# A minibinder for a strand-lined groove in an Acinetobacter spore coat protein U domain

A groove between two β-strands poses a double chemical problem: a binder must satisfy the backbone hydrogen-bonding groups along its edges while fitting side chains against a largely nonpolar floor. The target here is a spore coat protein U domain-containing protein from Acinetobacter. All structures and binding effects below come from calculation, not experiment.

Target sequence: MKFANILLMLILLQFSGNIYPAKQTSSIDVVTTIPVSCQFSNVSPQIIVSENGAVTSGNFTLNCNKNFQLQISSKSLKDGDISTSVKIDNGGKLNTIVKVSFMGNIYQLDGVKQIQVLDPSSSELGTISINLASPVHTTTPAGVYQDVLYLDATF

Starting binder: NNDEEDDGGRKRFKVRVVLVAGGDAAMEETERELREELANAETERERRFVLAMLEQTIAEIERRRAAR

Predicted complex (target, then binder):
Amino acid sequence: MKFANILLMLILLQFSGNIYPAKQTSSIDVVTTIPVSCQFSNVSPQIIVSENGAVTSGNFTLNCNKNFQLQISSKSLKDGDISTSVKIDNGGKLNTIVKVSFMGNIYQLDGVKQIQVLDPSSSELGTISINLASPVHTTTPAGVYQDVLYLDATF
Amino acid sequence: NNDEEDDGGRKRFKVRVVLVAGGDAAMEETERELREELANAETERERRFVLAMLEQTIAEIERRRAAR
């Protein structure tokens, strides 16, 4: 009865015993900055090459707010290679023709391509087109052949 | 994840280039694996990535069937 009320009041006093005036330093400076950036969007993460030699394609979009350099390269282009290829782990390879259409130009990937872009639009579309140099033959070992293309925007 | 690297003024995107050589079974297995990855995708970014790969795979399957 009365002791429960006294105990509750004592508990409430203990919870109220550490009220510090909070100095809330709230300085909200609204700073609007436009970060320097490039971003890829609408990118085809994979391109399936047709075994009959038909052209297949993928896309990318670059959104940059300043000048940039686009570098196009592939994992298959090593020292001494003159063409791109798709490779299988057992050492087999099939030569490919990789062309990139970007800002009104076509670049065949026969070495690393470096493209200086001045005064870009907010959205620059690229198209990647790939075909086998020769169709798959009946003697071609079955399996999954791979390459990787690298799109590098430096800004 | 298709490695988009942000290294202080450099962005890189990797595009996988894939040829599945030989029979319909290899293509069908590739499709099946991608559908399983799609079902197990945990983020919208992962889901969109797997969907894009699956669409390309299905398009190649249809191209091979049309060529017969």

The 68-residue binder lays one strand in the groove, pairing with target P45–V49 on one side and G143–F155 on the other. Two helices follow, the second lying over target P45–E51. Every mutation is in the binder, and each trial is compared with the parent sequence, the best design up to that point.

## The strand in the groove

Trial 1 is R16->F. The arginine pairs through its backbone with target P45 and I47, and both touches and hydrogen-bonds to target Q46. The mutation is predicted to be tolerated. Phenylalanine keeps the backbone pairing and trades Q46 for target V148, suggesting that the main chain matters more here than the charge. R16 stays.

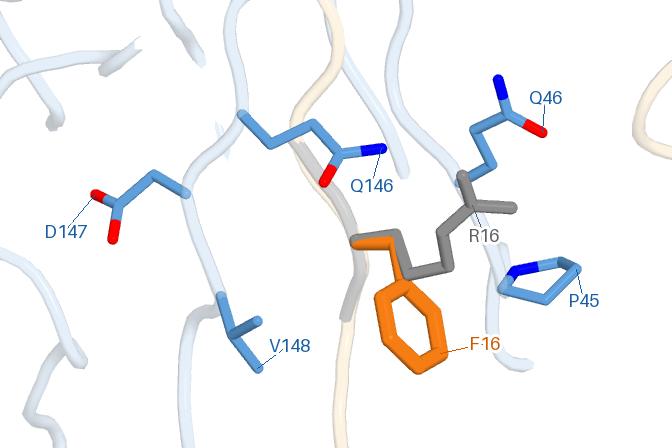
R16->F near target P45, Q46 and V148, with the old side chain gray, the new one orange and target residues blue. Here and below, any dashes link polar atoms that lie close in one sampled model; the text follows the consensus of the predictions, so the two can differ.

Trial 2 is L19->M. The leucine occupies a mostly hydrophobic pocket formed by target V49, E51, V86, L94, L132, V136 and Y145. This mutation is expected to enhance affinity greatly and enters the parent sequence. Methionine keeps most of these neighbors but leaves V86 and L94, while binder A26, F49 and Q56 gain contacts with target G143, V43 and Q46, respectively. Its flexible chain may let the whole binder settle better, although the pocket contacts alone do not explain the gain.

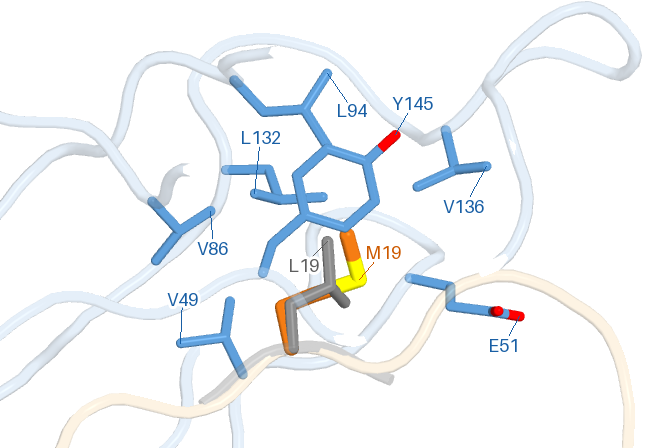
L19->M among target V49, V86, L94, L132, V136 and Y145.

## The helices and the N-terminal end of the strand

Trial 3, A26->N + L34->Q, alters helix 1, where the alanine rests on target G143 and the leucine grazes target Q46. The variant is less likely to bind, by the model, and is set aside. Asparagine still meets G143 and glutamine hydrogen-bonds to Q46, but binder F13 and F49 lose contact with target P45 and V43, respectively. The new polar bond may not repay the lost nonpolar packing.

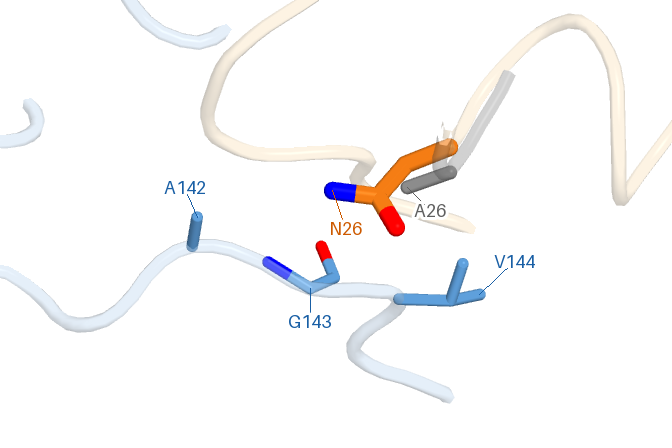
A26->N beside target A142, G143 and V144.

Trial 4 is R12->L + L34->N. The arginine lies across target Y150 and forms a salt bridge with target D152; the leucine is at the fringe of target Q46. The pair is predicted to be severely damaging and is dropped. Leucine at 12 touches the same residues without the salt bridge, and asparagine finds no lasting partner. The lost charge pair could contribute, but so could placing asparagine, a poor helix former, in helix 1.

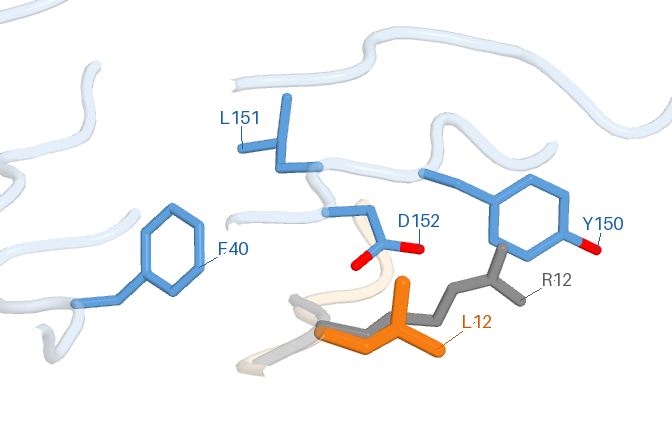
R12->L near target Y150, L151 and D152.

Trial 5 combines T30->L + Q56->V. The threonine only brushes target V144, while the glutamine hydrogen-bonds to target Q46, including its backbone, and touches target I48. These mutations are expected to reduce affinity, so neither is kept. Leucine now contacts V144, but binder V20 no longer does. Valine retains I48 and loses the hydrogen bonds; its β-branched shape may also suit helix 2 poorly.

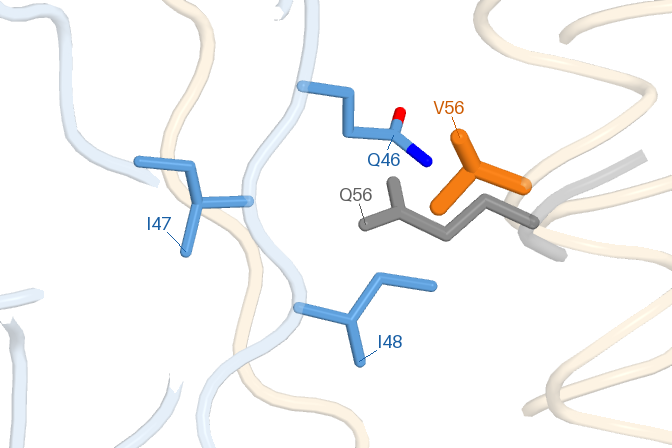
Q56->V beside target Q46, I47 and I48.

Trial 6 is F13->K, at a strand position whose ring sits against target F40, V43 and P45. By the model, the variant is much less likely to bind, and F13 stays. Lysine preserves the backbone bond to target L151 and still reaches F40 and V43, but not P45. A slender, charged side chain probably fills this hydrophobic patch poorly and pays a price for shedding water.

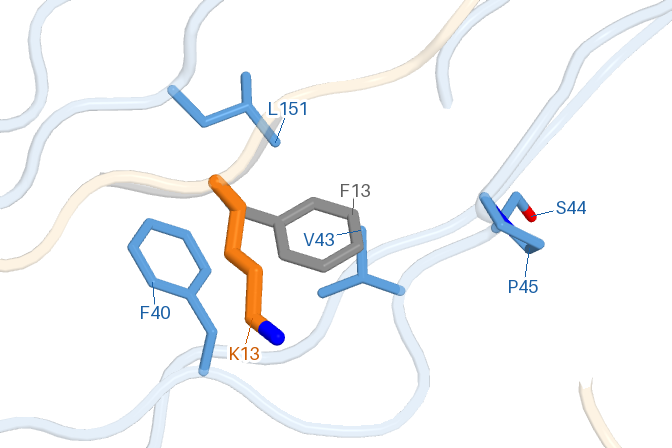
F13->K near target F40, V43, P45 and L151.

## The middle of the strand and the flanking contacts

Trial 7 is R16->K + F49->H. The arginine touches target Q46, and the phenylalanine of helix 2 covers target V43 and P45. A large loss of affinity is expected, and the parent sequence stands. Lysine reproduces the arginine's contacts, whereas histidine only skims P45. This points to the smaller, more polar ring as the likelier cause, though the trial does not separate the two.

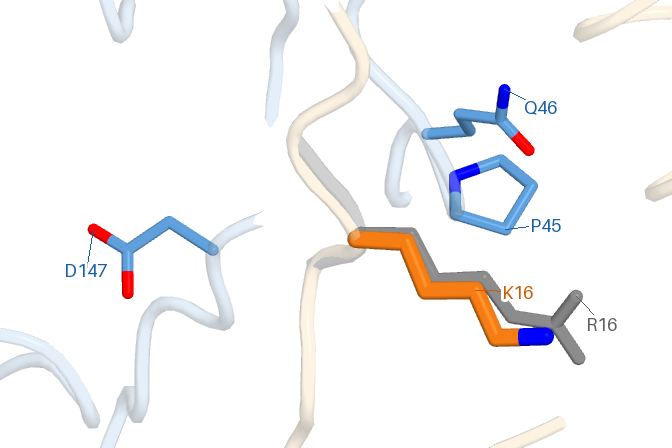
R16->K beside target P45, Q46 and D147.

Trial 8, R16->I + Q56->W, replaces two neighbors of target Q46: the arginine touches it, and the glutamine hydrogen-bonds to it. The combination is predicted to be strongly damaging and is discarded. Isoleucine adds a contact with target V148, but tryptophan touches only target I48, and binder M19 loses target L132. The bulky ring may shift the binder while removing the bonds to Q46.

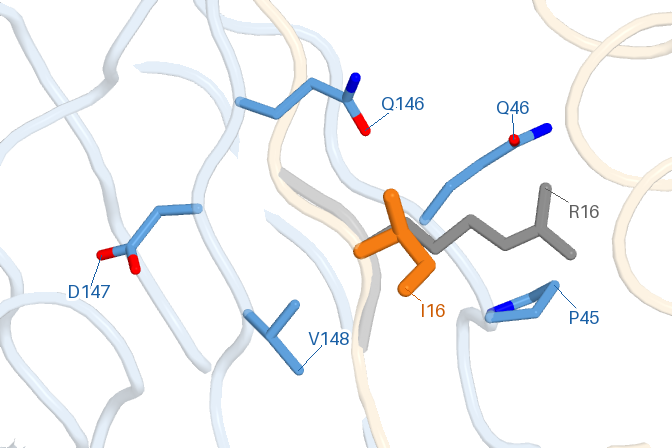
R16->I near target P45, Q46 and V148.

Trial 9 is D3->S + R45->A, in the N-terminal loop and helix 2. Both original residues make only glancing contact with target F40. The variant is far less likely to bind, by the model, and is not retained. Neither replacement has a steady target contact, and binder V20, A26 and F49 lose contacts elsewhere. The slight original contacts do not explain so large an effect.

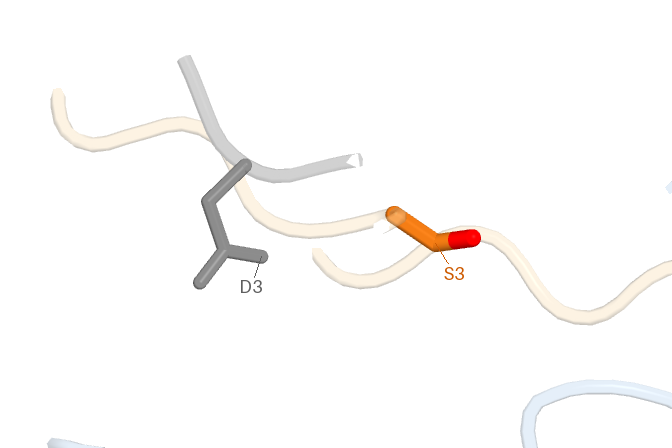
D3->S, with the old binder laid onto the new pose and no target residue near enough to draw.

Trial 10 pairs R16->K + V20->P. The arginine lies against target Q46 and the valine against target V144. The pair is predicted to be advantageous and joins the parent sequence. Lysine keeps the backbone pairing, and proline contacts target I48. In helix 1, binder E29 reaches target V144 and binder E33 hydrogen-bonds to target Q146. Proline may stiffen the end of the strand in a useful shape, but neither mutation is isolated. Since lysine appears in both trials 7 and 10, it evidently does not decide the outcome alone.

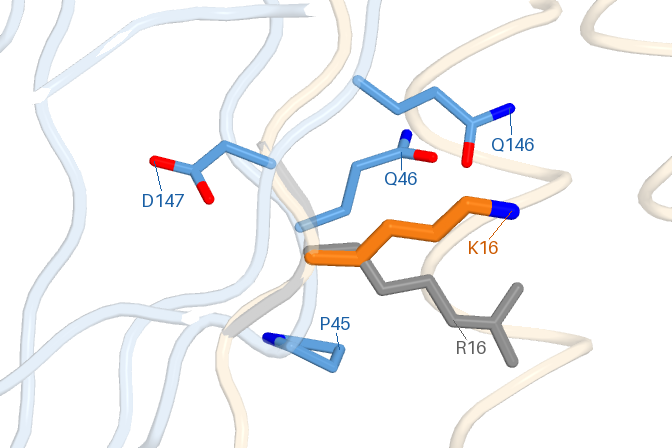
R16->K near target P45, Q46 and Q146.

Trial 11 is L34->Y + Q56->F. The leucine lightly touches target Q46, while the glutamine hydrogen-bonds to it and contacts target I48. Affinity is expected to fall sharply, and both mutations are dropped. Tyrosine gains a hydrogen bond to Q46, but phenylalanine keeps only I48, and binder E33, F49 and M53 each lose an interaction. As in trial 8, an aromatic ring at 56 may disturb the seating of helix 2.

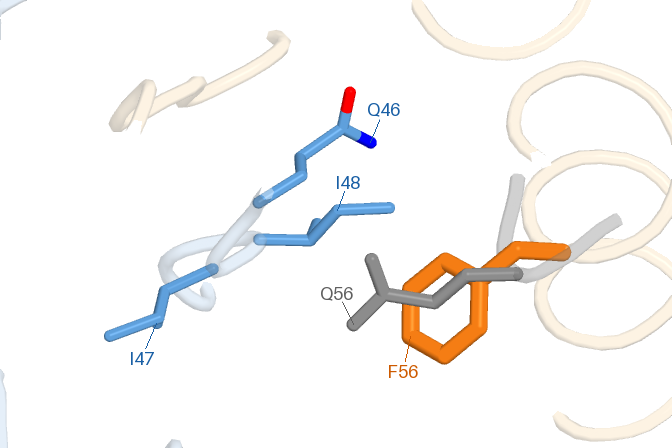
Q56->F beside target Q46, I47 and I48.

## The groove floor and its rim

Trial 12 is M19->L + T30->Y. The methionine fills the pocket around target V49, V86, L132, V136 and Y145, and the threonine scarcely reaches target V144. The variant is more likely to bind, by the model, and becomes the parent sequence. Leucine keeps the pocket contacts except side-chain packing with Y145. Tyrosine spans target Q46 and V144 and hydrogen-bonds to Q46, plausibly anchoring helix 1 across both edges of the groove. Because leucine was predicted to be inferior in trial 2, tyrosine is the likelier source of the gain, although the surroundings have changed since then.

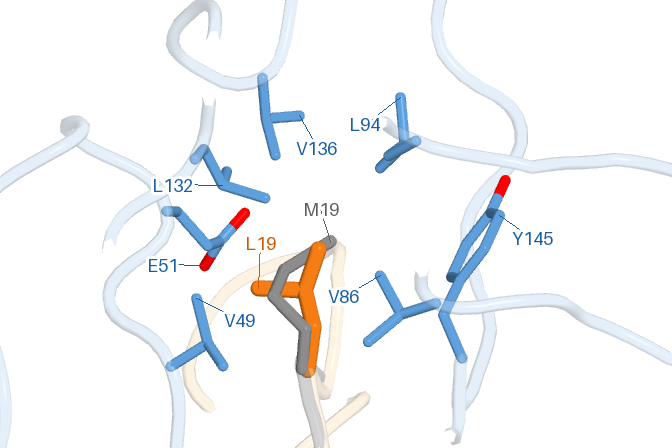
M19->L among target V49, V86, L132, V136 and Y145.

Trial 13 is R12->M + V17->I. The arginine touches target Y150 and pairs with target D152, but also lies near the like charge of target K78. The valine contacts target V86, I130, D147 and L149. The pair is predicted to be tolerated, without displacing the parent sequence. Methionine touches only D152, and isoleucine loses V86 and L149. The salt bridge thus appears dispensable here, perhaps because repulsion from K78 disappears with it, and it may not explain trial 4.

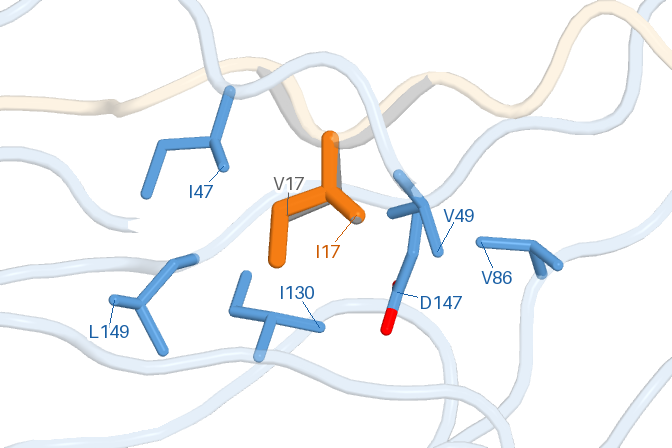
V17->I near target V86, I130, D147 and L149.

Trial 14, A26->Q, replaces an alanine that just reaches target G143 and V144. Affinity is expected to remain about the same, and A26 stays. Glutamine lies against target A142 and G143, an exposed loop where extra contact probably buries little nonpolar surface.

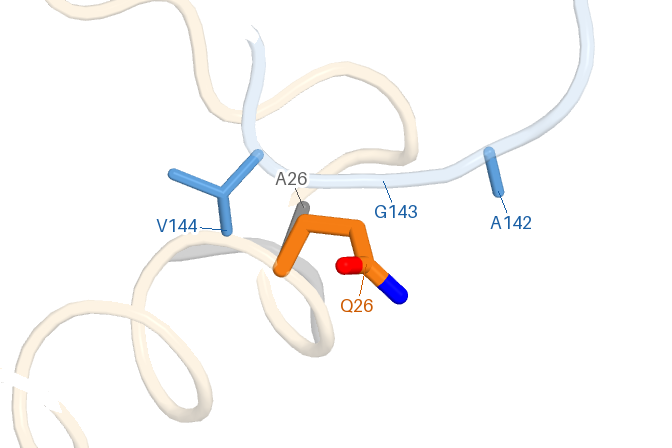
A26->Q beside target A142, G143 and V144.

Trial 15 is M27->L + Q56->M. The methionine touches target I48; the glutamine now rests on target Q46 without its earlier hydrogen bonds. The variant is about as likely to bind, by the model, and is not adopted. Leucine largely withdraws from I48, while the new methionine contacts target P45 and Q46. A flexible, unbranched chain may fit at 56 better than valine or a ring, and this parent sequence has no hydrogen bond there to lose.

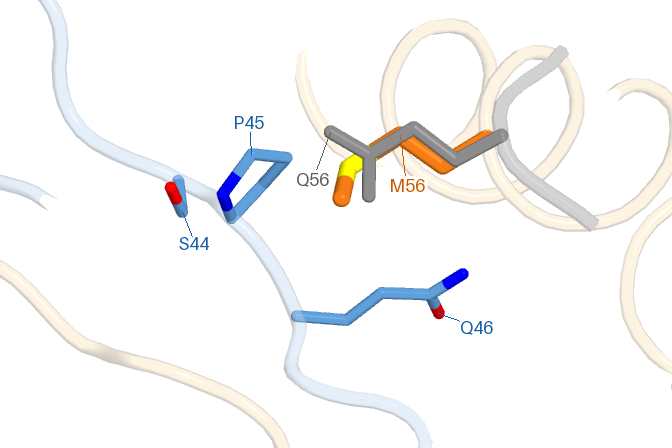
Q56->M near target S44, P45 and Q46.

Trial 16 is V18->L + L19->W. The valine touches target I48, and the leucine sits among target V49, E51, V86, L132 and V136. The pair is predicted to be highly damaging and is rejected. Both replacements reach further: leucine adds target V144 and Q146, while tryptophan adds target L94, T140, Y145 and a hydrogen bond to the S50 backbone, but loses V86. The added contacts do not account for the result; the larger side chains may strain the strand's fit.

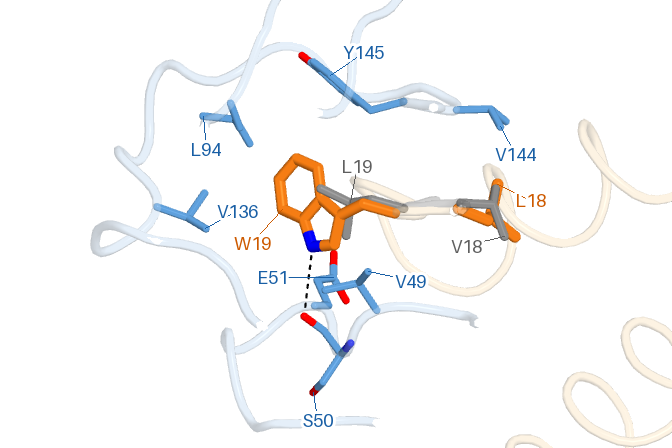
V18->L + L19->W near target V49, S50, L94, V136, V144 and Y145.

Trial 17 is R10->K + K16->F. The arginine skirts target D152–F155, and the lysine touches target Q46 and hydrogen-bonds to target Q146. The mutations are predicted to be neutral, leaving the parent sequence unchanged. Lysine at 10 remains peripheral. Phenylalanine keeps Q46 and the backbone pairing and exchanges the Q146 bond for contact with target V148, plausibly an even trade, as in trial 1.

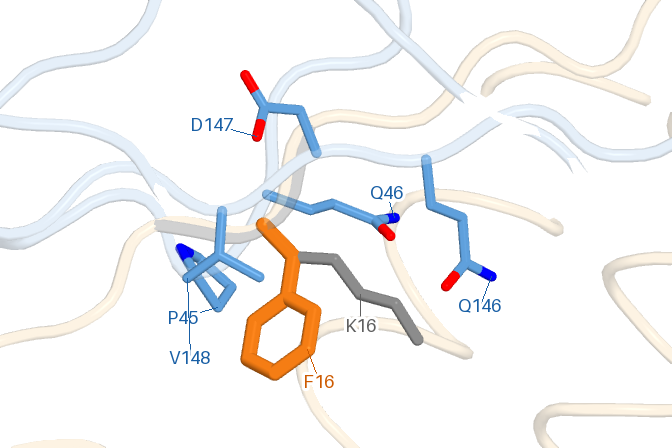
K16->F near target P45, Q46, Q146 and V148.

## The assembled interface

The best design comes from trial 12 and differs from the start by R16->K + V20->P + T30->Y, with position 19 back at leucine. It is expected to bind much better than the starting binder, and its interface is modelled with confidence.

Final binder: NNDEEDDGGRKRFKVKVVLPAGGDAAMEEYERELREELANAETERERRFVLAMLEQTIAEIERRRAAR

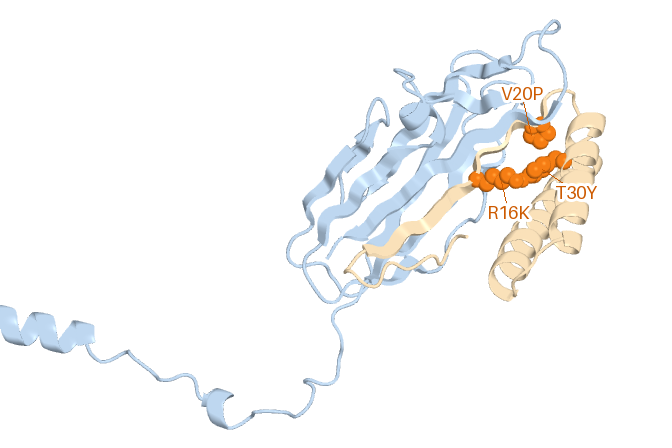
The final complex, with the target pale blue, the binder pale orange and side chains that differ from the start as orange spheres.

The predictions favor a strand paired with both edges of the groove, with nonpolar side chains at binder positions 13, 15, 17 and 19. They favor phenylalanine over lysine at 13, against target F40 and V43, and valine or isoleucine at 17, near target I130. Binder position 19 suits leucine or methionine in the pocket around target V49 and L132. Position 16 of the binder accepts basic or aromatic side chains, and the salt bridge from binder R12 appears optional.

On the binder's helices, the favored design has tyrosine at 30 bridging target Q46 and V144, phenylalanine at 49 over target P45, and glutamine at 56, where methionine also appears acceptable. Proline at binder position 20 accompanies a predicted gain. With the caution that they were tried only in pairs, the changes to avoid in the binder are valine or aromatic rings at 56, histidine at 49, replacement of L34, joint enlargement of 18 and 19, and joint removal of D3 and R45.